A binder for this LysR-family helix-turn-helix regulator from Stella faces a chemically mixed surface. Nonpolar side chains lie among arginines, a glutamate and exposed backbone, and covering a polar group costs it the water around it. Every structure and binding outcome here is computed, and none is measured.

The target sequence is MSDMDLRQQLRYRTLAAFRLTVETRSATRAAEVLGITQPAVSQLLAGLERAVGFQLFSRGAGRRLEPTGEARLLLEHVSRVLDAMGGLERLAKSLAGAEGRLEDRPIGTPRAWHQQPAE

The starting binder, a helical miniprotein, is SLAERVRQAAETFLQILDESGNIKTARFAYIDSLPPELEEELDRIVEEGDLEKARAFFEKYASQ

Predicted structure:
């Protein structure tokens, strides 16, 4: 059960919400950056915390969110995963751009016959 | 409004509690969402593990 639950929580939105909350110390700010609601961030963080089995944040002075030691160690690996996803995205965009966008045929492109824009 | 924020926190709190079975994990429902004095009171309730107090808290402040 927990192995399956952890695998389900290891996805971009959950990991991004975690990293942003560590960086900003604010679930509200993380939500703004991700373009989702604060309750959605809360659900993502709760799901991750449940899956890993340890607390991700405590309250620091002045009620600020403080990442736990476990969360800081987890963040090191989360950051590598997120960076790798970014690299994959950049590679995919580069490959699509090198061939000319399959759905967007600018004027005079020699490869226009491969892909027609939706009319 | 404060009442809308409290109602939203209550909904999220109950959802997380139901899914996780852990009242402390449900604290994410109100972190950075409510005025500091209300979050402090909820933190005490959550530390005690007192679900009935949490329910009463949410009912009190959601019913402006």
């Amino acid at each position: 059960m927990s192995d399956m639950d952890l695998r389900q929580q290891l996805r971009y939105r959950t990991l991004a919400a975690f990293r942003l909350t560590v960086e900003t110390r604010s679930a509200t700010r993380a939500a703004e950056v991700l373009g989702i609601t604060q309750p959605a961030v809360s659900q993502l963080l709760a799901g991750l915390e449940r899956a890993v089995g340890f607390q991700l944040f405590s309250r620091g002075a002045g009620r600020r969110l403080e990442p736990t030691g476990e969360a800081r160690l987890l963040l090191e690996h989360v950051s590598r995963v997120l960076d790798a996803m970014g690299g994959l995205e950049r590679l995919a965009k580069s490959l699509a751009g090198a061939e000319g966008r399959l759905e967007d045929r600018p004027i005079g492109t020699p490869r226009a016959w491969h892909q027609q824009p939706a009319e | 409004s404060l009442a809308e924020r409290v109602r939203q926190a209550a909904e999220t709190f109950l959802q997380i509690l139901d899914e996780s079975g852990n009242i402390k994990t449900a604290r994410f429902a109100y972190i950075d969402s409510l005025p500091p004095e209300l979050e402090e009171e909820l933190d005490r309730i959550v530390e005690e593990g007192d679900l009935e107090k949490a329910r009463a808290f949410f009912e009190k402040y959601a019913s402006q």

Each variant adds swaps to the baseline, the best binder so far, and replaces it only if predicted to bind better. Swaps always refer to binder residues.

## Threonine 25

Is the T25I variant worse at binding the target than the baseline? No, it is predicted to be better, and it becomes the baseline. In helix 2, T25 rests on target A46 and hydrogen-bonds to target E49. Isoleucine gives up that bond but lies against target A46, E49 and R50. The nonpolar stems of those charged residues apparently make a good surface for a branched hydrocarbon.

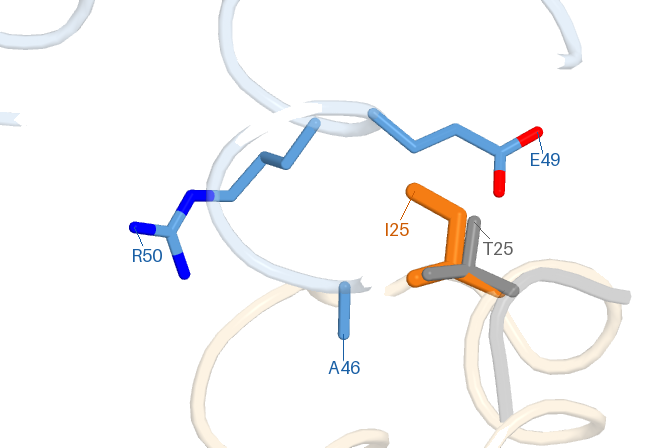
T25I beside target A46, E49 and R50, with the old side chain gray, the new one orange and target residues blue. Only one of the repeated predictions is pictured each time, with dashes for its possible hydrogen bonds; only those that persist from model to model count as bonds in the text.

## Serine 20 and aspartate 32

Does S20E+D32G hold the target more tightly? Seemingly not; its predicted grip loosens greatly, and no reliable complex emerges. S20, in helix 1, touches target R50, while the loop residue D32 hydrogen-bonds to target S26 and the backbone of target A27. Glycine has no side chain for those bonds, a plausible cause, though S20E may contribute.

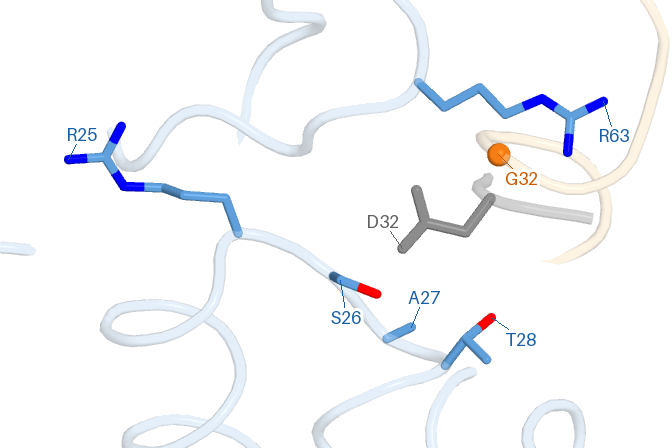
D32G near target S26, A27 and T28.

## Glutamine 8 and phenylalanine 28

Can Q8E+F28N be regarded as beneficial? No, it is predicted to be severely detrimental, leaving the binder's placement uncertain. Q8, in helix 1, touches target P39. F28, in helix 2, covers target S42, L45, A46, E49 and F57. A small polar asparagine probably cannot fill that largely nonpolar patch, although the swaps are not tested apart.

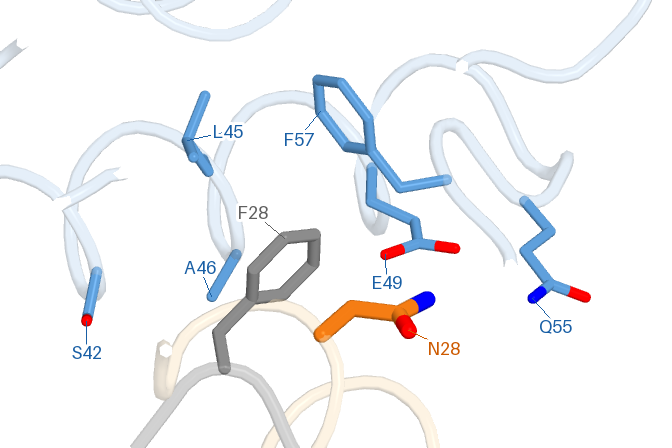
F28N, overlaid on the baseline pose, near target L45, A46 and F57.

## Glutamate 19 and phenylalanine 28

Would E19Q+F28Q bind more weakly than the baseline, or more strongly? Far more weakly, the prediction says, with no dependable binding mode. E19, in helix 1, only grazes target Q43 and R50, so suspicion falls on the second swap, which again replaces the ring with an amide.

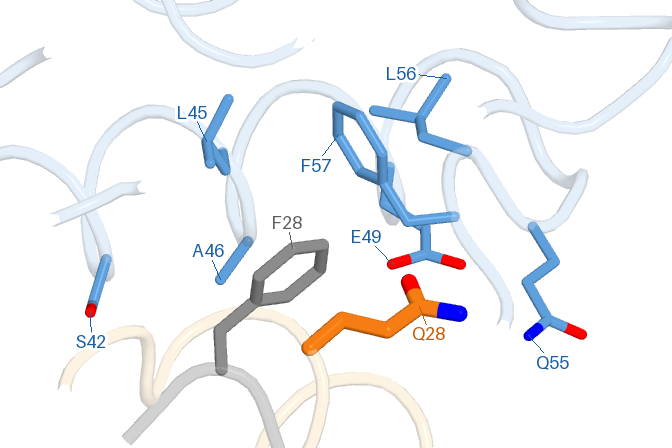
F28Q, overlaid on the baseline pose, near target L45, E49 and F57.

## Arginine 27

Is R27H worse at binding than the baseline? Yes, it is computed to be much worse, and finds no convincing position on the target. From helix 2, R27 forms a salt bridge with target E49, lies along target Q55 and hydrogen-bonds to the backbone of target F57. Histidine, shorter and mostly neutral, presumably lacks the reach and charge for this work.

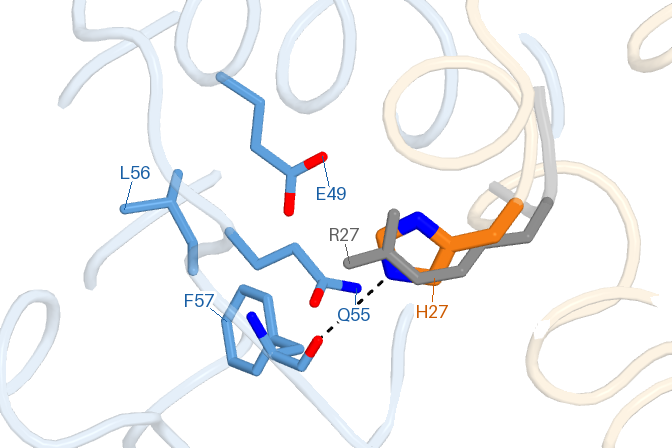
R27H near target E49, Q55 and F57.

## Glutamine 15 and phenylalanine 28

Does Q15E+F28Y hold the target more tightly? Seemingly yes, by a large predicted margin, and both swaps join the baseline. In helix 1, E15 hydrogen-bonds to target Q43 as glutamine does. Y28 keeps the ring's packing and the backbone bond to target S42, and adds a hydrogen bond to target E49. Its hydroxyl is an attractive explanation, giving the carboxylate a partner at no cost in coverage, but Q15E may share the credit.

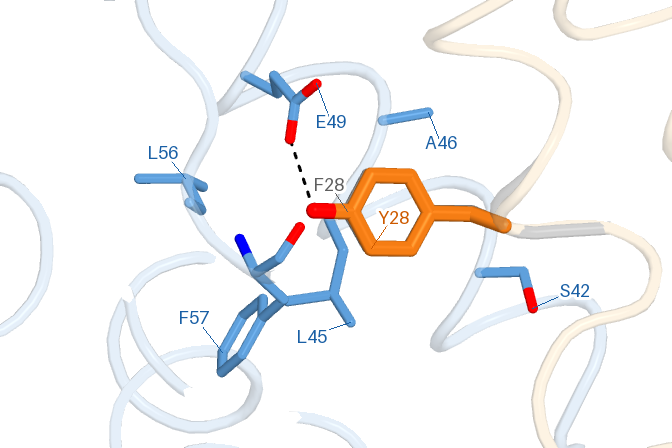
F28Y among target S42, L45, A46, E49 and F57.

## Leucine 14 and glutamate 39

Can L14F+E39L be regarded as beneficial? Yes, the prediction improves, and the pair is kept. Position 14, in helix 1, makes no lasting target contact with either side chain. In helix 3, L39 trades a salt bridge with target R59 for packing against it. An exposed ion pair can be worth little in water, so covering the arginine's stem may serve better. Contacts also shift at binder I16, I31 and D32, further blurring the cause.

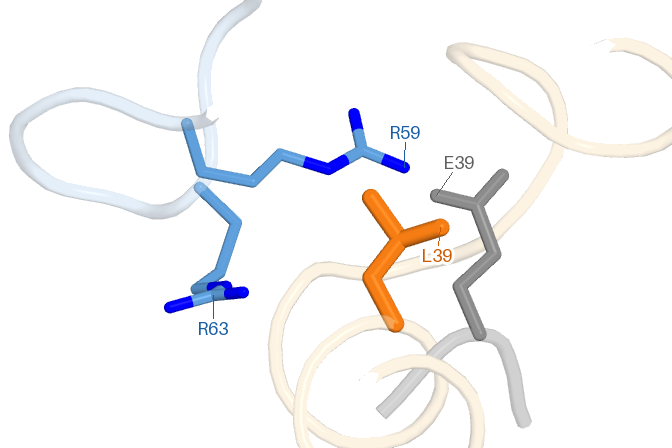
E39L beside target R59 and R63.

## Tyrosine 30 and aspartate 32

Would Y30E+D32S bind more weakly or more strongly? Much more weakly, most likely, and the modelled complex is unreliable. Y30, in helix 2, only brushes target R59, whereas D32 now hydrogen-bonds to target S26 and T28 and to the backbone of target A27 and T28. Serine probably cannot replace a carboxylate there, though losing the tyrosine could also unsettle the binder's fold.

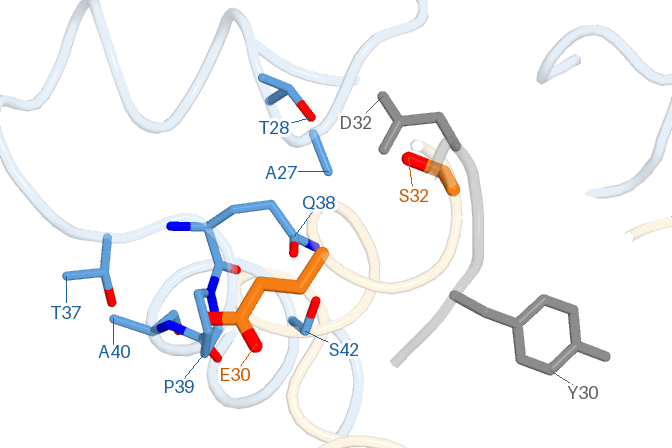
Y30E+D32S, overlaid on the baseline pose, near target A27, T28 and Q38.

## Alanine 29 and isoleucine 31

Is A29L+I31M worse at binding than the baseline? Yes, far worse by prediction, with no trustworthy placement. A29, in helix 2, sits just within reach of target Q38 and S42. The loop residue I31 rests on target L65 and bonds through its backbone to target R59. Leucine may crowd the interface, or flexible methionine may fit less snugly than isoleucine.

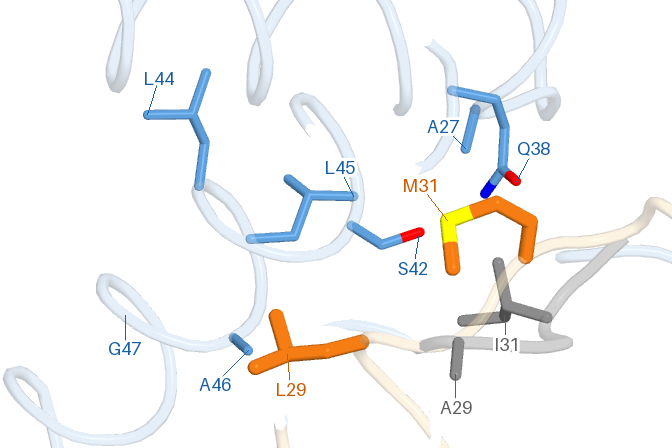
A29L+I31M, overlaid on the baseline pose, near target Q38, S42 and L45.

## Isoleucine 31 and aspartate 43

Does I31S+D43T hold the target more tightly? Seemingly not; its computed grip loosens sharply. S31 loses target L65 and R59 and only skims target T28 and Q38. In helix 3, T43 touches target G62 in place of aspartate's salt bridges to target R59 and R63. Binder D32 also loses its bonds to the target backbone, suggesting that the whole loop slips.

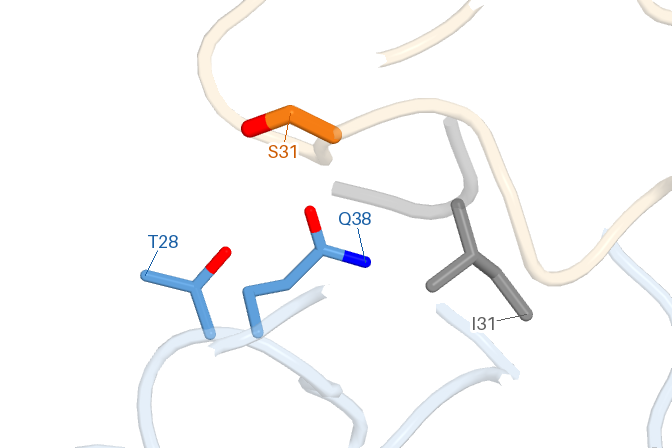
I31S near target T28 and Q38, with the baseline binder overlaid on the new pose.

## Isoleucine 25 and leucine 39

Can I25S+L39Y be regarded as beneficial? No, it is expected to be strongly detrimental. S25 still meets target A46 but no longer reaches target E49 or R50, while Y39 leans on target R59 as leucine does. The lost coverage at 25 is the likelier cause, and new contacts from binder T12 and Y28 do not compensate.

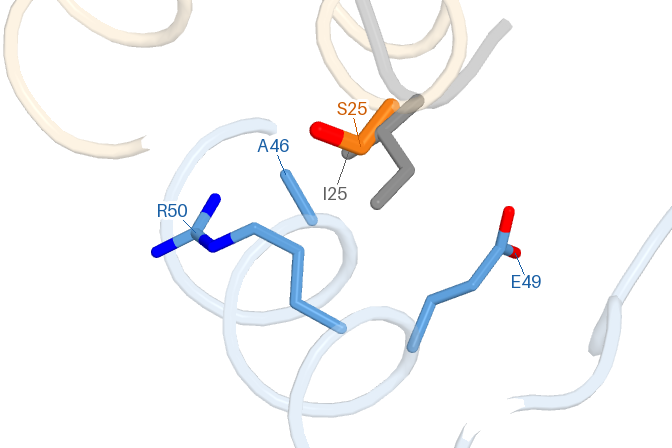
I25S beside target A46, E49 and R50.

## Isoleucines 16 and 25

Would I16Y+I25Y bind more weakly or more strongly? Far more weakly, according to the prediction, which cannot settle on a complex. I16, in helix 1, fits against target S42, Q43 and A46, and I25 also meets target A46. Bulky rings may not fit where these helices approach so closely, though either swap could be responsible.

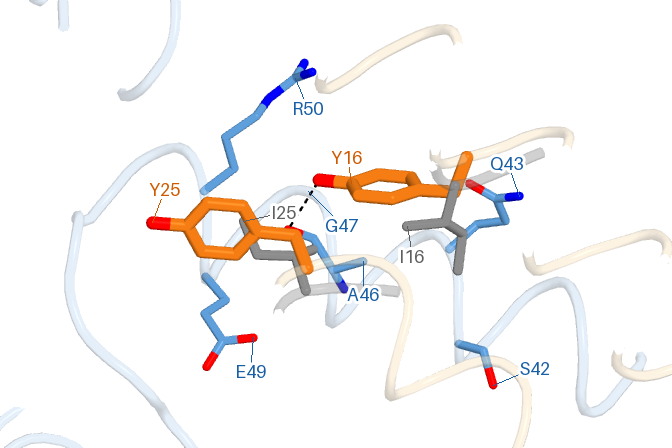
I16Y+I25Y near target S42, Q43, A46 and R50.

## Aspartate 18 and isoleucine 25

Is D18E+I25Q worse at binding than the baseline? Yes, it is modelled as much worse. Position 18, in helix 1, has no persistent target contact before or after. Q25 keeps target R50 but leaves target A46 and E49, which suggests that a long polar side chain is a poor substitute for compact nonpolar bulk.

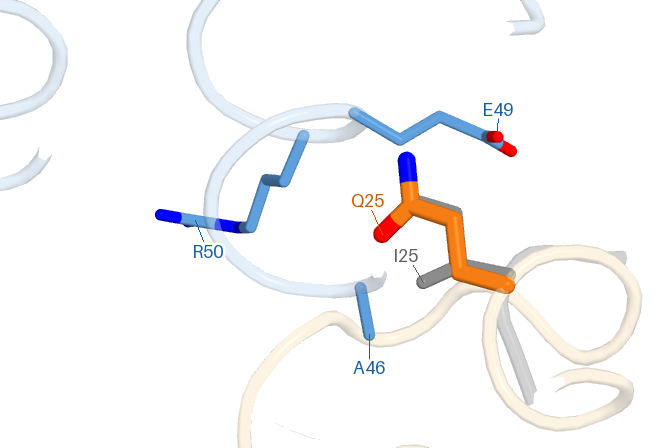
I25Q beside target A46, E49 and R50.

## Glutamate 15 and aspartate 32

Does E15L+D32F hold the target more tightly? Seemingly not; its predicted grip is far looser. In this comparison, position 15 only grazes target Q43 with either side chain. F32 packs against target T21, A27, L45 and L65 but abandons aspartate's hydrogen bonds. Nonpolar contact apparently cannot replace them, even with a new salt bridge from binder E40 to target R63.

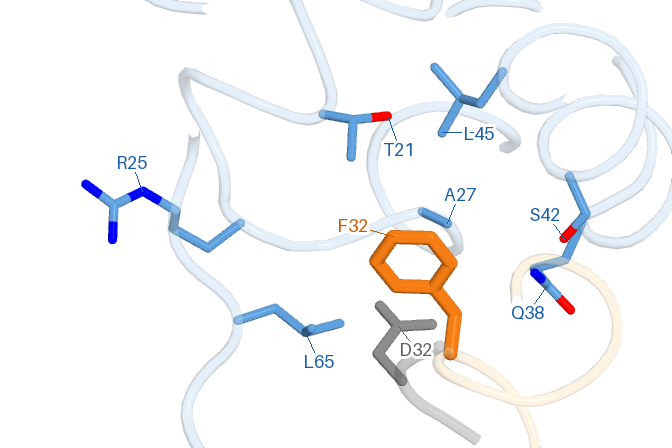
D32F among target T21, A27, L45 and L65.

## Alanine 29 and glutamate 40

Can A29G+E40Y be regarded as beneficial? Yes, predicted binding improves, and this variant becomes the baseline. G29 gives up only faint contact with target Q38 and S42. In helix 3, E40 scarcely reaches target R63, whereas Y40 lies against target R59 and G62 and hydrogen-bonds to the backbone of target G60 and G62. Glycines leave backbone accessible, which plausibly suits a flat ring with a hydroxyl. Binder T12 and D32 also gain contacts, and A29G may help.

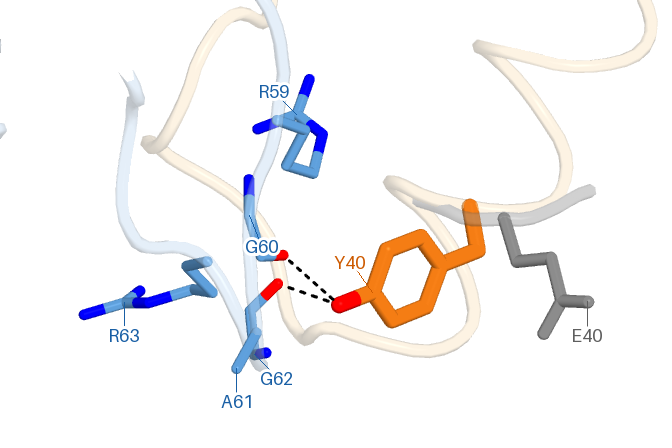
E40Y beside target R59, G60, G62 and R63.

## Isoleucine 16 and arginine 27

Would I16F+R27F bind more weakly or more strongly? Much more weakly, most likely, with no credible modelled complex. Phenylalanine at 27 can offer neither the salt bridge to target E49 nor the side-chain bond to the backbone of target F57. A ring at 16 may also crowd target S42, Q43 and A46.

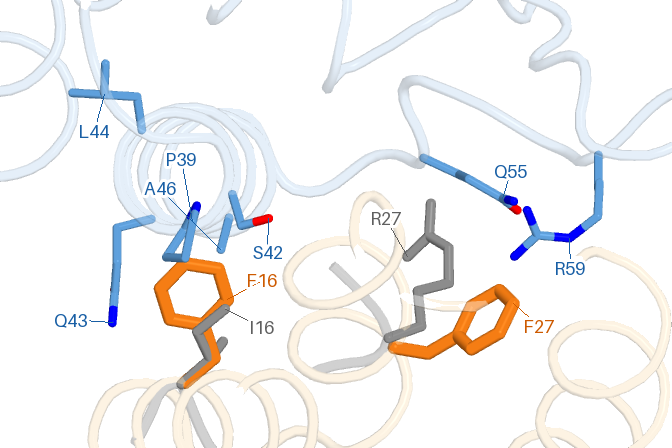
I16F+R27F, overlaid on the baseline pose, near target S42, Q43, A46 and Q55.

## Tyrosine 28 and leucine 34

Is Y28M+L34I worse at binding than the baseline? Yes, it is predicted to be worse, though not drastically. M28 still covers target L45, A46, E49 and F57, but loses the hydrogen bond to target E49 and the packing on target S42. In the loop, I34 drops a marginal contact with target R63, as do binder D32 and P36 their own contacts with it, while D43 gains one. Methionine's nonpolar bulk may explain why the complex survives here but not with the amides.

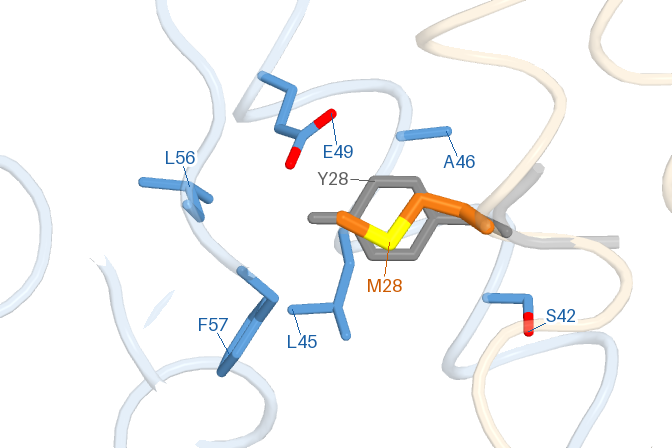
Y28M among target S42, L45, A46, E49 and F57.

## Isoleucine 31

Does I31Y hold the target more tightly? Seemingly not; its computed grip loosens greatly. Tyrosine keeps the contact with target L65 and the backbone bond to target R59, and adds packing on that arginine. Binder Y40 loses its bond to the backbone of target G60. The larger ring may strain the fit, but the contacts do not explain so large a drop.

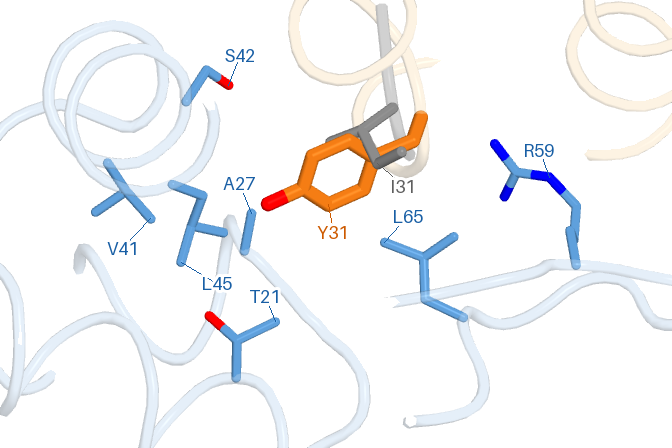
I31Y near target L45, R59 and L65.

## Arginine 27 and aspartate 32

Can R27H+D32R be regarded as beneficial? No, it is predicted to be highly detrimental, with no secure placement on the target. R27H is already damaging alone. D32R reverses the charge facing target S26, A27 and T28, whose backbone NH groups should prefer an acceptor, but its own effect cannot be separated here.

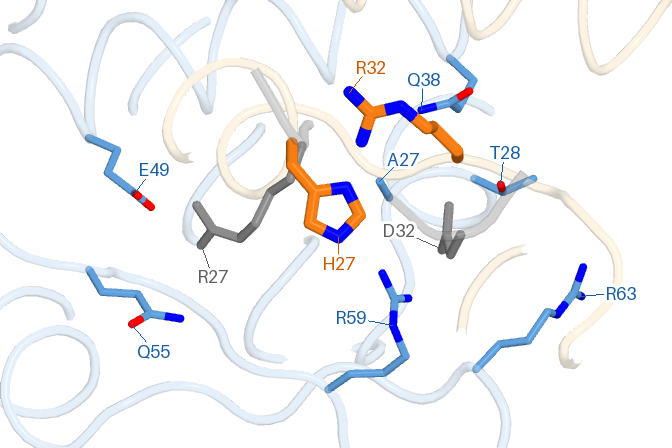
R27H+D32R, overlaid on the baseline pose, near target A27, T28, E49 and Q55.

## What the target asks of a binder

The best design carries L14F+Q15E+T25I+F28Y+A29G+E39L+E40Y. It has a confidently modelled interface and is predicted to bind far better than the starting binder.

Its sequence is SLAERVRQAAETFFEILDESGNIKIARYGYIDSLPPELLYELDRIVEEGDLEKARAFFEKYASQ

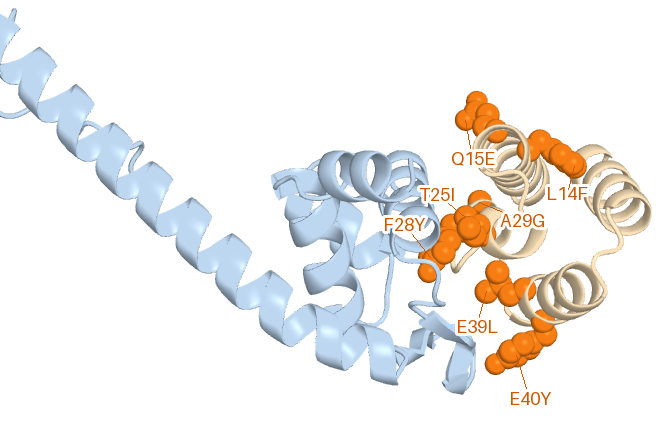
The final complex, with the target pale blue, the binder pale orange and side chains that differ from the start as orange spheres.

The predictions favor a nonpolar center: an aromatic ring at binder position 28, preferably a tyrosine that can bond to target E49, and compact isoleucines at 16 and 25 around target A46 and at 31 against target L65. Around this they favor precise polar partners, with arginine at 27 for target E49 and the F57 backbone, and aspartate at 32 for target S26, A27 and T28. Along target R59 to R63, they favor leucine at 39, tyrosine at 40 and aspartate at 43.

They disfavor amides at 28, serine or glutamine at 25, rings in place of those isoleucines, and replacing binder R27 or D32. Only T25I, R27H and I31Y are tested alone, so the other preferences are inferred from paired swaps.